# Shaping a nanobody against an olive membrin-like protein

The target is Membrin-11-like from olive (Olea europaea subsp. europaea), and the sequence used may be a single domain of it. The site is a mostly helical surface where hydrophobic side chains lie among polar and charged ones. All structures here are computed, and each binding outcome is predicted from a modelled interface rather than measured.

Target sequence: MATGGGGNLSELYSNSKRLLLKTRDALERLERLEYKSSSVSSSLSTSNGVVSGTSDDPSIVIRRDIIQIQSLCSDMDRLWRSIAAKSQRDLWKIKVKQVAEEVDSLKASLDKYVSRHQ

Starting nanobody (VHH, 126 residues): QVQLVESGGGLVQAGGSLRLSCAASGRTFDILGMGWFRQAQGKEREFVATINVSLDTAYYTNSVKGRFTISRDDATNTVYLQMNSLKPEDTAIYYCAATVKLSVLGAYRPSQYNYWGQGTQVTVSS

Backbone model:
């Protein structure tokens, strides 16, 4: 599975950006449902109970995707640090930091959503 | 806890096909990756294929690319391994594995996987 730094790093980055977009879209849809549902999130699973895992619950799927983006960031962190050329290493450090900041923002938004529905 | 149950192993002639299944049950909502490892007699358990649940992407060891296809049924947490153009070198016990945290760089390592099935024997005769 492992490949050279630059090529493998580009694939991880592309996957992280695709998953960020998917996750952002899912969170926006979840928040639109909250807005339309004045006091009840009836389309969401019973998030407070013991529930067999399904990929249907939007908040569970968003949380899993956030965890996967964080893992991609960890992988990319290991790769960019080993790049020999300083200019490429600095470029990738910034790109990975931006992904990490975006996923942190999504996590914060999900945490606020979950807190509002407790 | 997650339980994994493999099925579909057996004896097949070289050039033939088999389809392995792995059904996950229990607390499956945390699973981020499911895949297959194999262990031939006298050898270490080796990576075959894994599917990333979030990315819906598959990773394969080089010796099976183009011959094996991993797929996942979203509704049932079941993973399949379609094995075509089987060779005697594919003979092994095939183990299903699942993890709650999948590093793409480490997907080939057995230590990345939290749950394991009992294994199913695949025998490919000349």
């Amino acid at each position: 599975m492992a490949t050279g730094g630059g090529g493998n790093l580009s694939e991880l980055y592309s996957n992280s950006k695709r998953l960020l977009l998917k996750t952002r879209d899912a969170l926006e849809r979840l928040e639109r449902l909250e807005y339309k549902s004045s006091s009840v999130s009836s389309s969401l699973s019973t998030s407070n109970g013991v529930v067999s895992g399904t990929s249907d619950d939007p908040s569970i799927v968003i949380r899993r995707d956030i965890i996967q983006i964080q893992s991609l960031c960890s992988d990319m962190d290991r790769l960019w640090r080993s790049i020999a050329a300083k200019s490429q290493r600095d470029l990738w450090k910034i790109k990975v930091k931006q992904v990490a900041e975006e996923v942190d923002s999504l996590k914060a938004s999900l945490d606020k959503y979950v807190s509002r529905h407790q | 806890q997650v339980q994994l149950v493999e099925s579909g192993g057996g004896l097949v002639q070289a050039g033939g096909s088999l389809r392995l299944s792995c059904a996950a049950s229990g607390r499956t909502f945390d699973i981020l990756g499911m895949g297959w490892f194999r262990q031939a007699q006298g050898k270490e358990r080796e990576f075959v294929a894994t599917i990333n649940v979030s990315l819906d992407t598959a990773y394969y060891t080089n010796s099976v690319k183009g011959r094996f296809t991993i797929s996942r049924d979203d509704a049932t947490n079941t993973v399949y391994l379609q094995m075509n153009s089987l060779k005697p070198e594919d003979t092994a016990i095939y183990y299903c594995a699942a993890t709650v945290k999948l590093s793409v760089l480490g997907a080939y390592r057995p230590s990345q996987y939290n749950y394991w099935g009992q294994g199913t024997q695949v025998t490919v005769s000349s």

Numbering is sequential along each chain, with no antibody scheme. CDR1, CDR2 and CDR3 are the nanobody's binding loops. Each variant is made from and compared with the current lead, initially the starting design.

## CDR1 and CDR3 along the helical surface

Binder Phe29 in CDR1 rests against target Ile60. What does Phe29Ser do?

Prediction: Predicted binding is about the same, and the edit is not kept. Serine only grazes target Ile60 and Arg64, which suggests that the ring's packing contributes little.

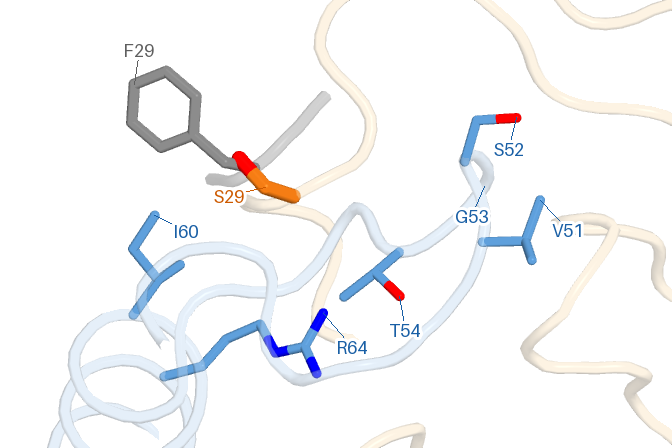
Phe29Ser, with the old side chain gray, the new one orange and target residues, including Ile60 and Arg64, blue. These views use one predicted model apiece and draw its polar contacts as dashes; a bond that most other predictions lack is treated as absent in the text.

In CDR3, binder Leu105 packs against target Asp75 and Leu79 and makes a backbone hydrogen bond to Asp75. How does Leu105Lys fare?

Prediction: Predicted binding is far weaker, and the nanobody cannot be placed reliably. Despite the nearby aspartate, a charged chain is probably a poor substitute for leucine's hydrophobic packing.

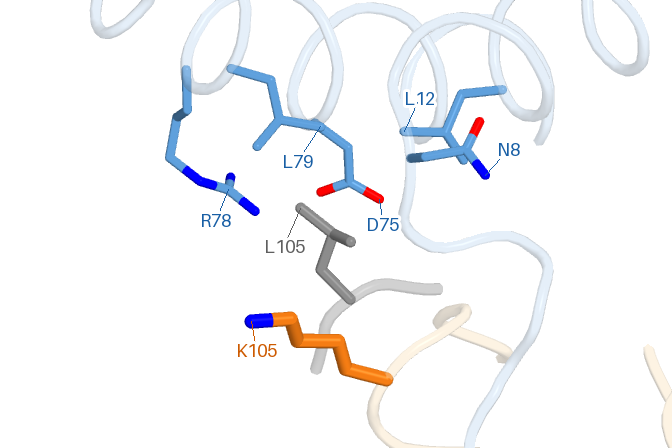
Leu105Lys beside target Leu12, Asp75, Arg78 and Leu79.

What if Leu105Arg replaces that same binder leucine against target Asp75 and Leu79?

Prediction: Again predicted binding is much weaker, with no dependable pose. Arginine can pair with aspartate, but here it may lose the hydrophobic fit and be repelled by target Arg78.

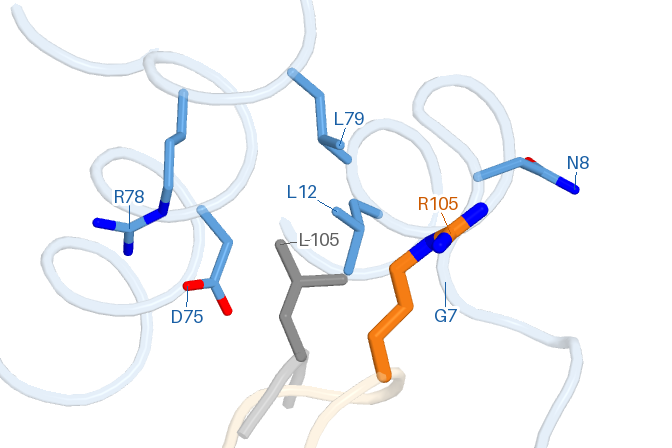
Leu105Arg beside target Leu12, Asp75, Arg78 and Leu79.

Binder Leu102 makes backbone hydrogen bonds to target Gln68 and Ser71. What follows from Leu102Val?

Prediction: The variant has weaker predicted binding. Valine keeps the Ser71 bond but only packs against Gln68. Binder Leu32 also loses target Ile67, and binder Leu105 loses its bond to target Asp75. Valine branches right beside the backbone, which may disturb how the loop lies.

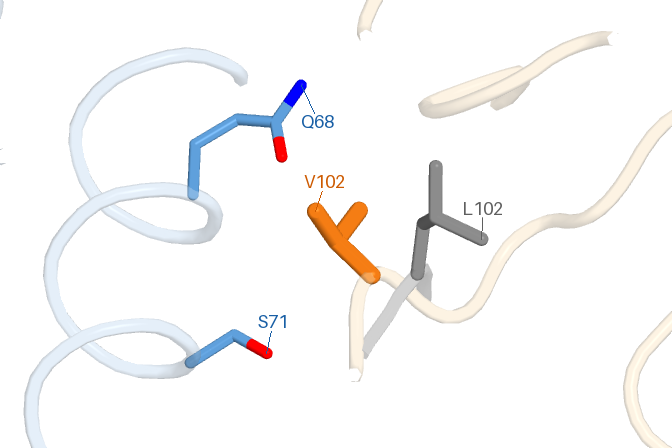
Leu102Val with target Gln68 and Ser71.

## Around target Gln68 and Asp75

Binder Asn52 in CDR2 hydrogen-bonds to target Gln68, while binder Leu105 sits on target Asp75 and Leu79. What happens with Asn52Asp and Leu105Val together?

Prediction: Predicted binding becomes far weaker, and the arrangement of the complex is uncertain. The new charge, the shorter hydrophobic side chain or both could be responsible.

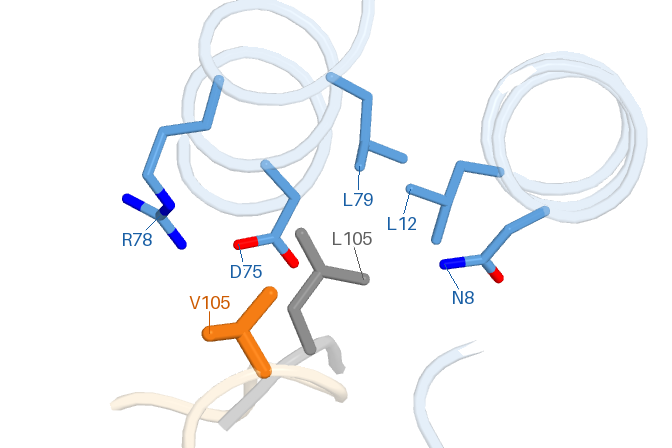
Leu105Val, with the variant laid onto the earlier design's pose, near target Asp75, Arg78 and Leu79.

Asn52Leu exchanges the binder amide that bonds to target Gln68 for a nonpolar group of similar size. How does it compare?

Prediction: Predicted binding is stronger, and this variant becomes the current lead. Leu52 only brushes Gln68, and the pose shifts so that binder Leu55 gains packing against target Arg18 and loses it against target Leu72. The original hydrogen bond seems dispensable, and the benefit may come from the new seating.

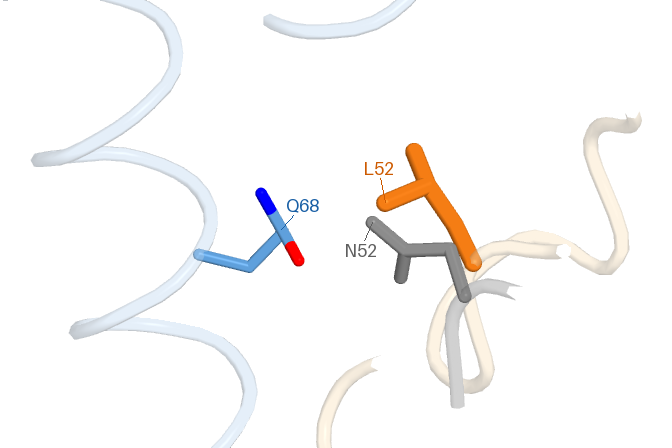
Asn52Leu next to target Gln68.

Binder Ile31 lightly touches target Arg64. Binder Val104 packs against target Leu12 and makes a backbone hydrogen bond to target Asp75. What do Ile31Glu and Val104Met do together?

Prediction: They leave predicted binding much weaker, with no trustworthy model of the complex. Methionine may crowd the space by Leu12, or glutamate may unsettle CDR1, but the effects cannot be separated.

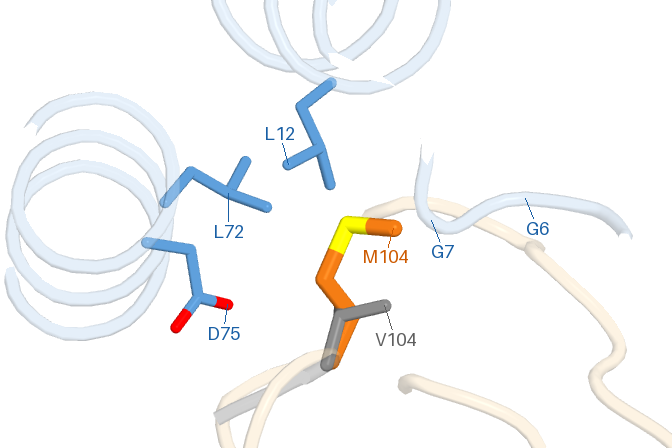
Val104Met, with the variant laid onto the earlier design's pose, near target Leu12, Leu72 and Asp75.

## CDR2 beside target Leu19

Binder Leu55 lies against target Asn15, Arg18 and Leu19. What is the effect of Leu55Phe?

Prediction: Predicted binding is far weaker. The ring contacts target Asn15, Leu19 and Leu72, but not Arg18. Backbone bonds from binder Leu102 to target Gln68 and from binder Leu105 to target Asp75 disappear, and binder Arg72 comes close to the likewise positive target Arg64. The bulkier side chain probably pushes the wider interface out of alignment.

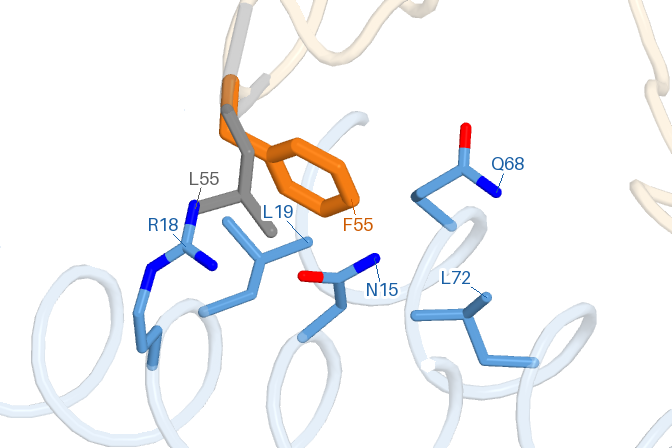
Leu55Phe among target Asn15, Arg18, Leu19 and Leu72.

## CDR3 from target Ile67 to Leu79

Binder Gly106 has no consistent contact with the target. What does Gly106Glu change?

Prediction: Stronger predicted binding makes this the current lead, which now carries Asn52Leu and Gly106Glu. The glutamate forms a salt bridge with target Arg78. That pairing of opposite charges, which glycine cannot offer, is the likely source of the gain.

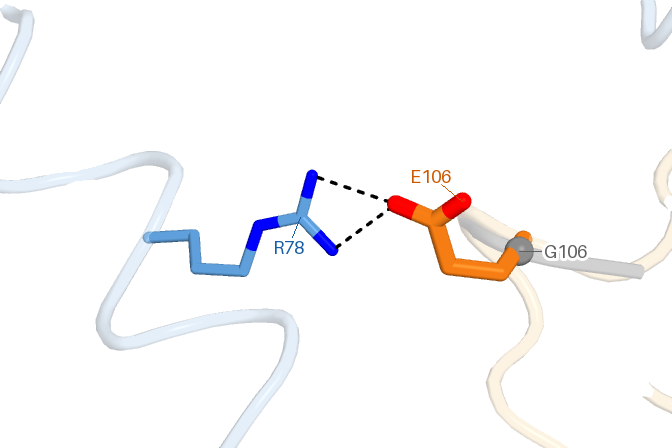
Gly106Glu with target Arg78.

Binder Leu102 still makes backbone hydrogen bonds to target Gln68 and Ser71. How does Leu102Val fare in this background?

Prediction: Once more, predicted binding is weaker. The Ser71 bond survives, but the Gln68 bond goes, as does the one from binder Leu105 to target Asp75. Binder Ser54 gains packing against Gln68, apparently too little to compensate. The repeat supports the idea that valine suits this stretch of backbone poorly.

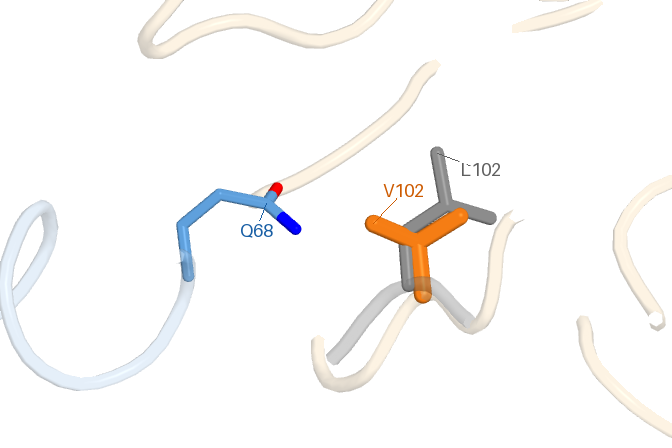
Leu102Val beside target Gln68.

Binder Ser103 hydrogen-bonds to target Asp75. What comes of Ser103Val?

Prediction: Predicted binding is much weaker, and no convincing pose emerges. Valine has no hydroxyl to offer the carboxylate and adds bulk, so it probably spoils a close polar fit.

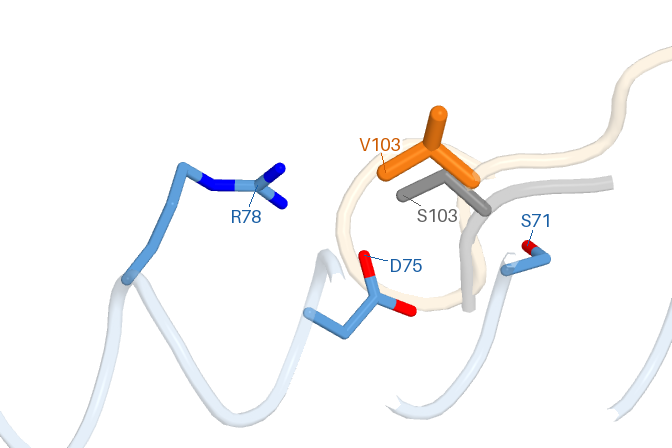
Ser103Val near target Ser71, Asp75 and Arg78.

Binder Lys101 makes no lasting target contact, while neighbouring Leu102 has its backbone bonds to target Gln68 and Ser71. What about Lys101Leu with Leu102Phe?

Prediction: The pair gives stronger predicted binding, and both edits join the current lead. Phe102 keeps the backbone bonds and adds packing against Gln68, while Leu101 skims target Ile67 and Ser71. The ring's broader surface may help, as may removing the lysine's charge, but neither edit is tested alone.

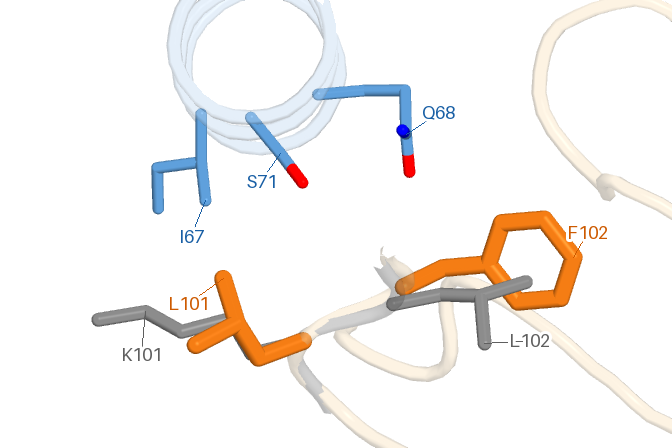
Lys101Leu and Leu102Phe with target Ile67, Gln68 and Ser71.

Binder Leu105 now nestles against target Gly7, Asp75, Arg78 and Leu79, with its backbone bond to Asp75. What does Leu105Ile do?

Prediction: Predicted binding is essentially unchanged, and the current lead keeps leucine. Isoleucine packs against the same residues without the hydrogen bond, suggesting that an aliphatic side chain of this size matters more than that bond.

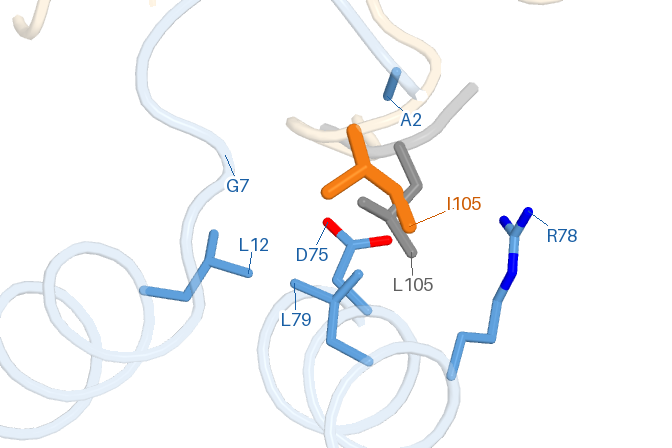
Leu105Ile among target Gly7, Asp75, Arg78 and Leu79.

## The target's glycine-rich loop and nearby helices

Binder Tyr59 in CDR2 leans on target Gly6, near the start of the chain. How does Tyr59Thr compare?

Prediction: With threonine, predicted binding is weaker. The shorter side chain holds no regular contact with the target. Lost reach is one possible cause, though the tyrosine might also support the nanobody's own loops.

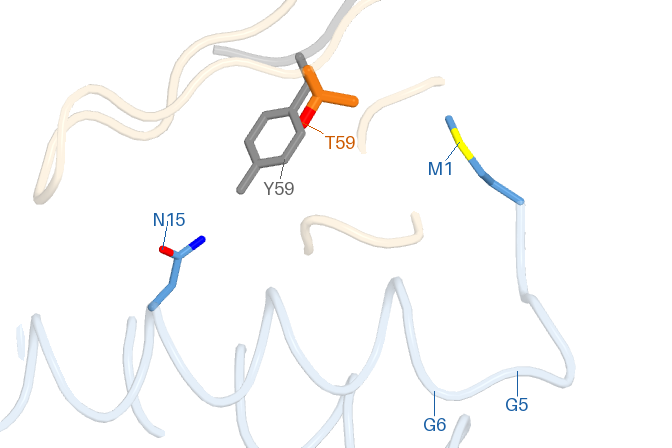
Tyr59Thr near target Gly5, Gly6 and Asn15.

Binder Ala58 has no stable target contact, and binder Ser103 hydrogen-bonds to target Asp75. What results from Ala58Val plus Ser103Asn?

Prediction: Predicted binding is far weaker. Val58 still finds no partner, and Asn103 only grazes target Ser71 and Asp75. Binder Tyr59 loses target Gly6, and binder Leu105 loses target Arg78. Losing the serine's bond is a plausible cause, given Ser103Val, although Ala58Val may contribute.

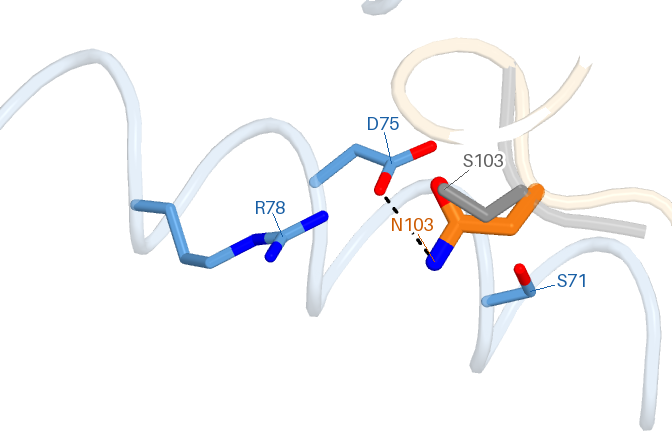
Ser103Asn beside target Ser71, Asp75 and Arg78.

## CDR1 and CDR3 from target Arg64 to Leu79

Binder Leu32 in CDR1 packs against target Arg64 and Ile67. What happens with Leu32Asp?

Prediction: Predicted binding is weaker, and the nanobody adopts a different pose. Asp32 packs against and hydrogen-bonds to target Tyr13 and forms a salt bridge with target Lys95, instead of pairing with Arg64. Leucine's nonpolar contact probably helps hold the original orientation.

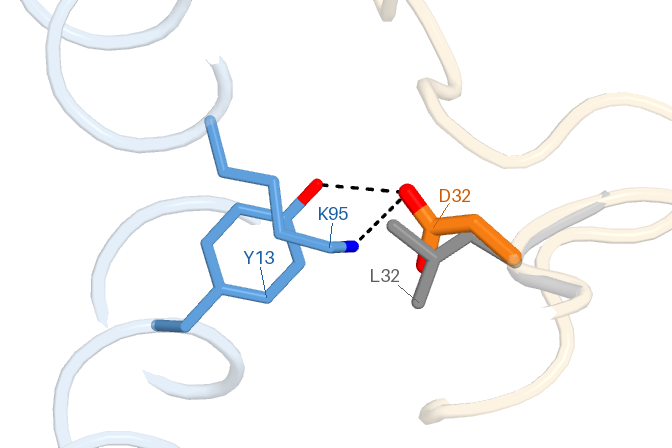
Leu32Asp, with the old binder laid onto the new pose, beside target Tyr13 and Lys95.

Binder Leu105 touches target Gly7, Asp75, Arg78 and Leu79 and has a backbone bond to Asp75. How does Leu105Phe fare?

Prediction: The result is much weaker predicted binding. The ring retains packing against Asp75, Arg78 and Leu79 but loses Gly7 and the hydrogen bond. Because isoleucine loses that bond at no clear cost, the ring's size or flat shape is the likelier problem.

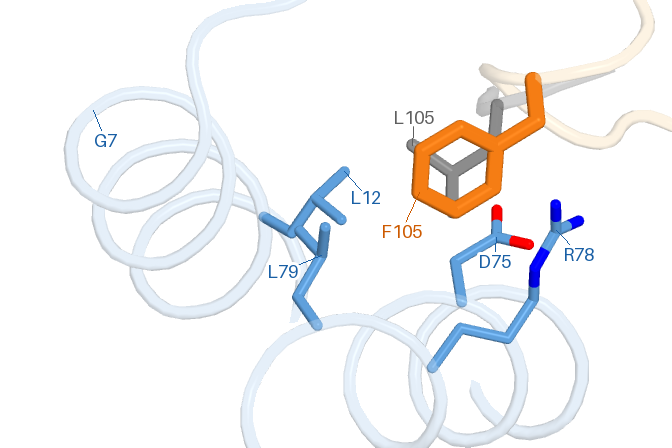
Leu105Phe among target Gly7, Asp75, Arg78 and Leu79.

Binder Leu101 makes only glancing contact with target Ile67 and Ser71. What does Leu101Ile do?

Prediction: Predicted binding stays about level, so the current lead is retained. Ile101 has no persistent target contact, and binder Tyr59 loses its packing against target Gly6. Neither contact seems essential, so the Gly6 contact alone does not explain the Tyr59Thr result.

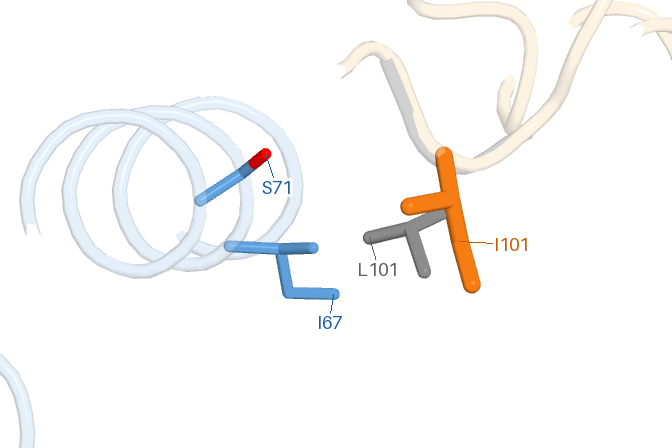
Leu101Ile near target Ile67 and Ser71.

## The whole interface

The best design overall carries Asn52Leu, Lys101Leu, Leu102Phe and Gly106Glu. Its predicted binding is far stronger than that of the starting design, and its interface is modelled with confidence.

Final sequence: QVQLVESGGGLVQAGGSLRLSCAASGRTFDILGMGWFRQAQGKEREFVATILVSLDTAYYTNSVKGRFTISRDDATNTVYLQMNSLKPEDTAIYYCAATVLFSVLEAYRPSQYNYWGQGTQVTVSS

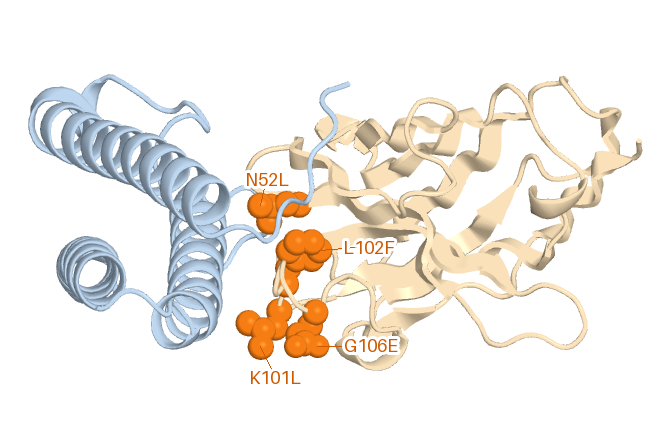
The final complex, with the target pale blue, the binder pale orange and the side chains that differ from the start as orange spheres.

The predictions favor a binder whose CDR3 lies along the target helix from Gln68 to Leu79. Binder position 102 makes backbone bonds to target Gln68 and Ser71 and accepts leucine or, alongside Leu101, phenylalanine. Target Asp75 is met by the small, polar Ser103 and by a backbone bond from Val104. Binder position 105 suits leucine or isoleucine, and glutamate at 106 complements target Arg78.

In the other binder loops, the predictions favor leucine at 32 against target Arg64 and Ile67, at 52 beside target Gln68, and at 55 against target Asn15, Arg18 and Leu19. Tyrosine is preferred to threonine at 59, while position 29 tolerates losing its ring.

The binder changes to avoid, according to these predictions, are positive charge at 105, phenylalanine at 55 or 105, valine at 102, aspartate at 32 and bulkier replacements for Ser103. A nearby opposite charge is not enough to justify a charged side chain. The models reward one that adds a salt bridge from an unused position, and penalize those that displace a well-packed leucine.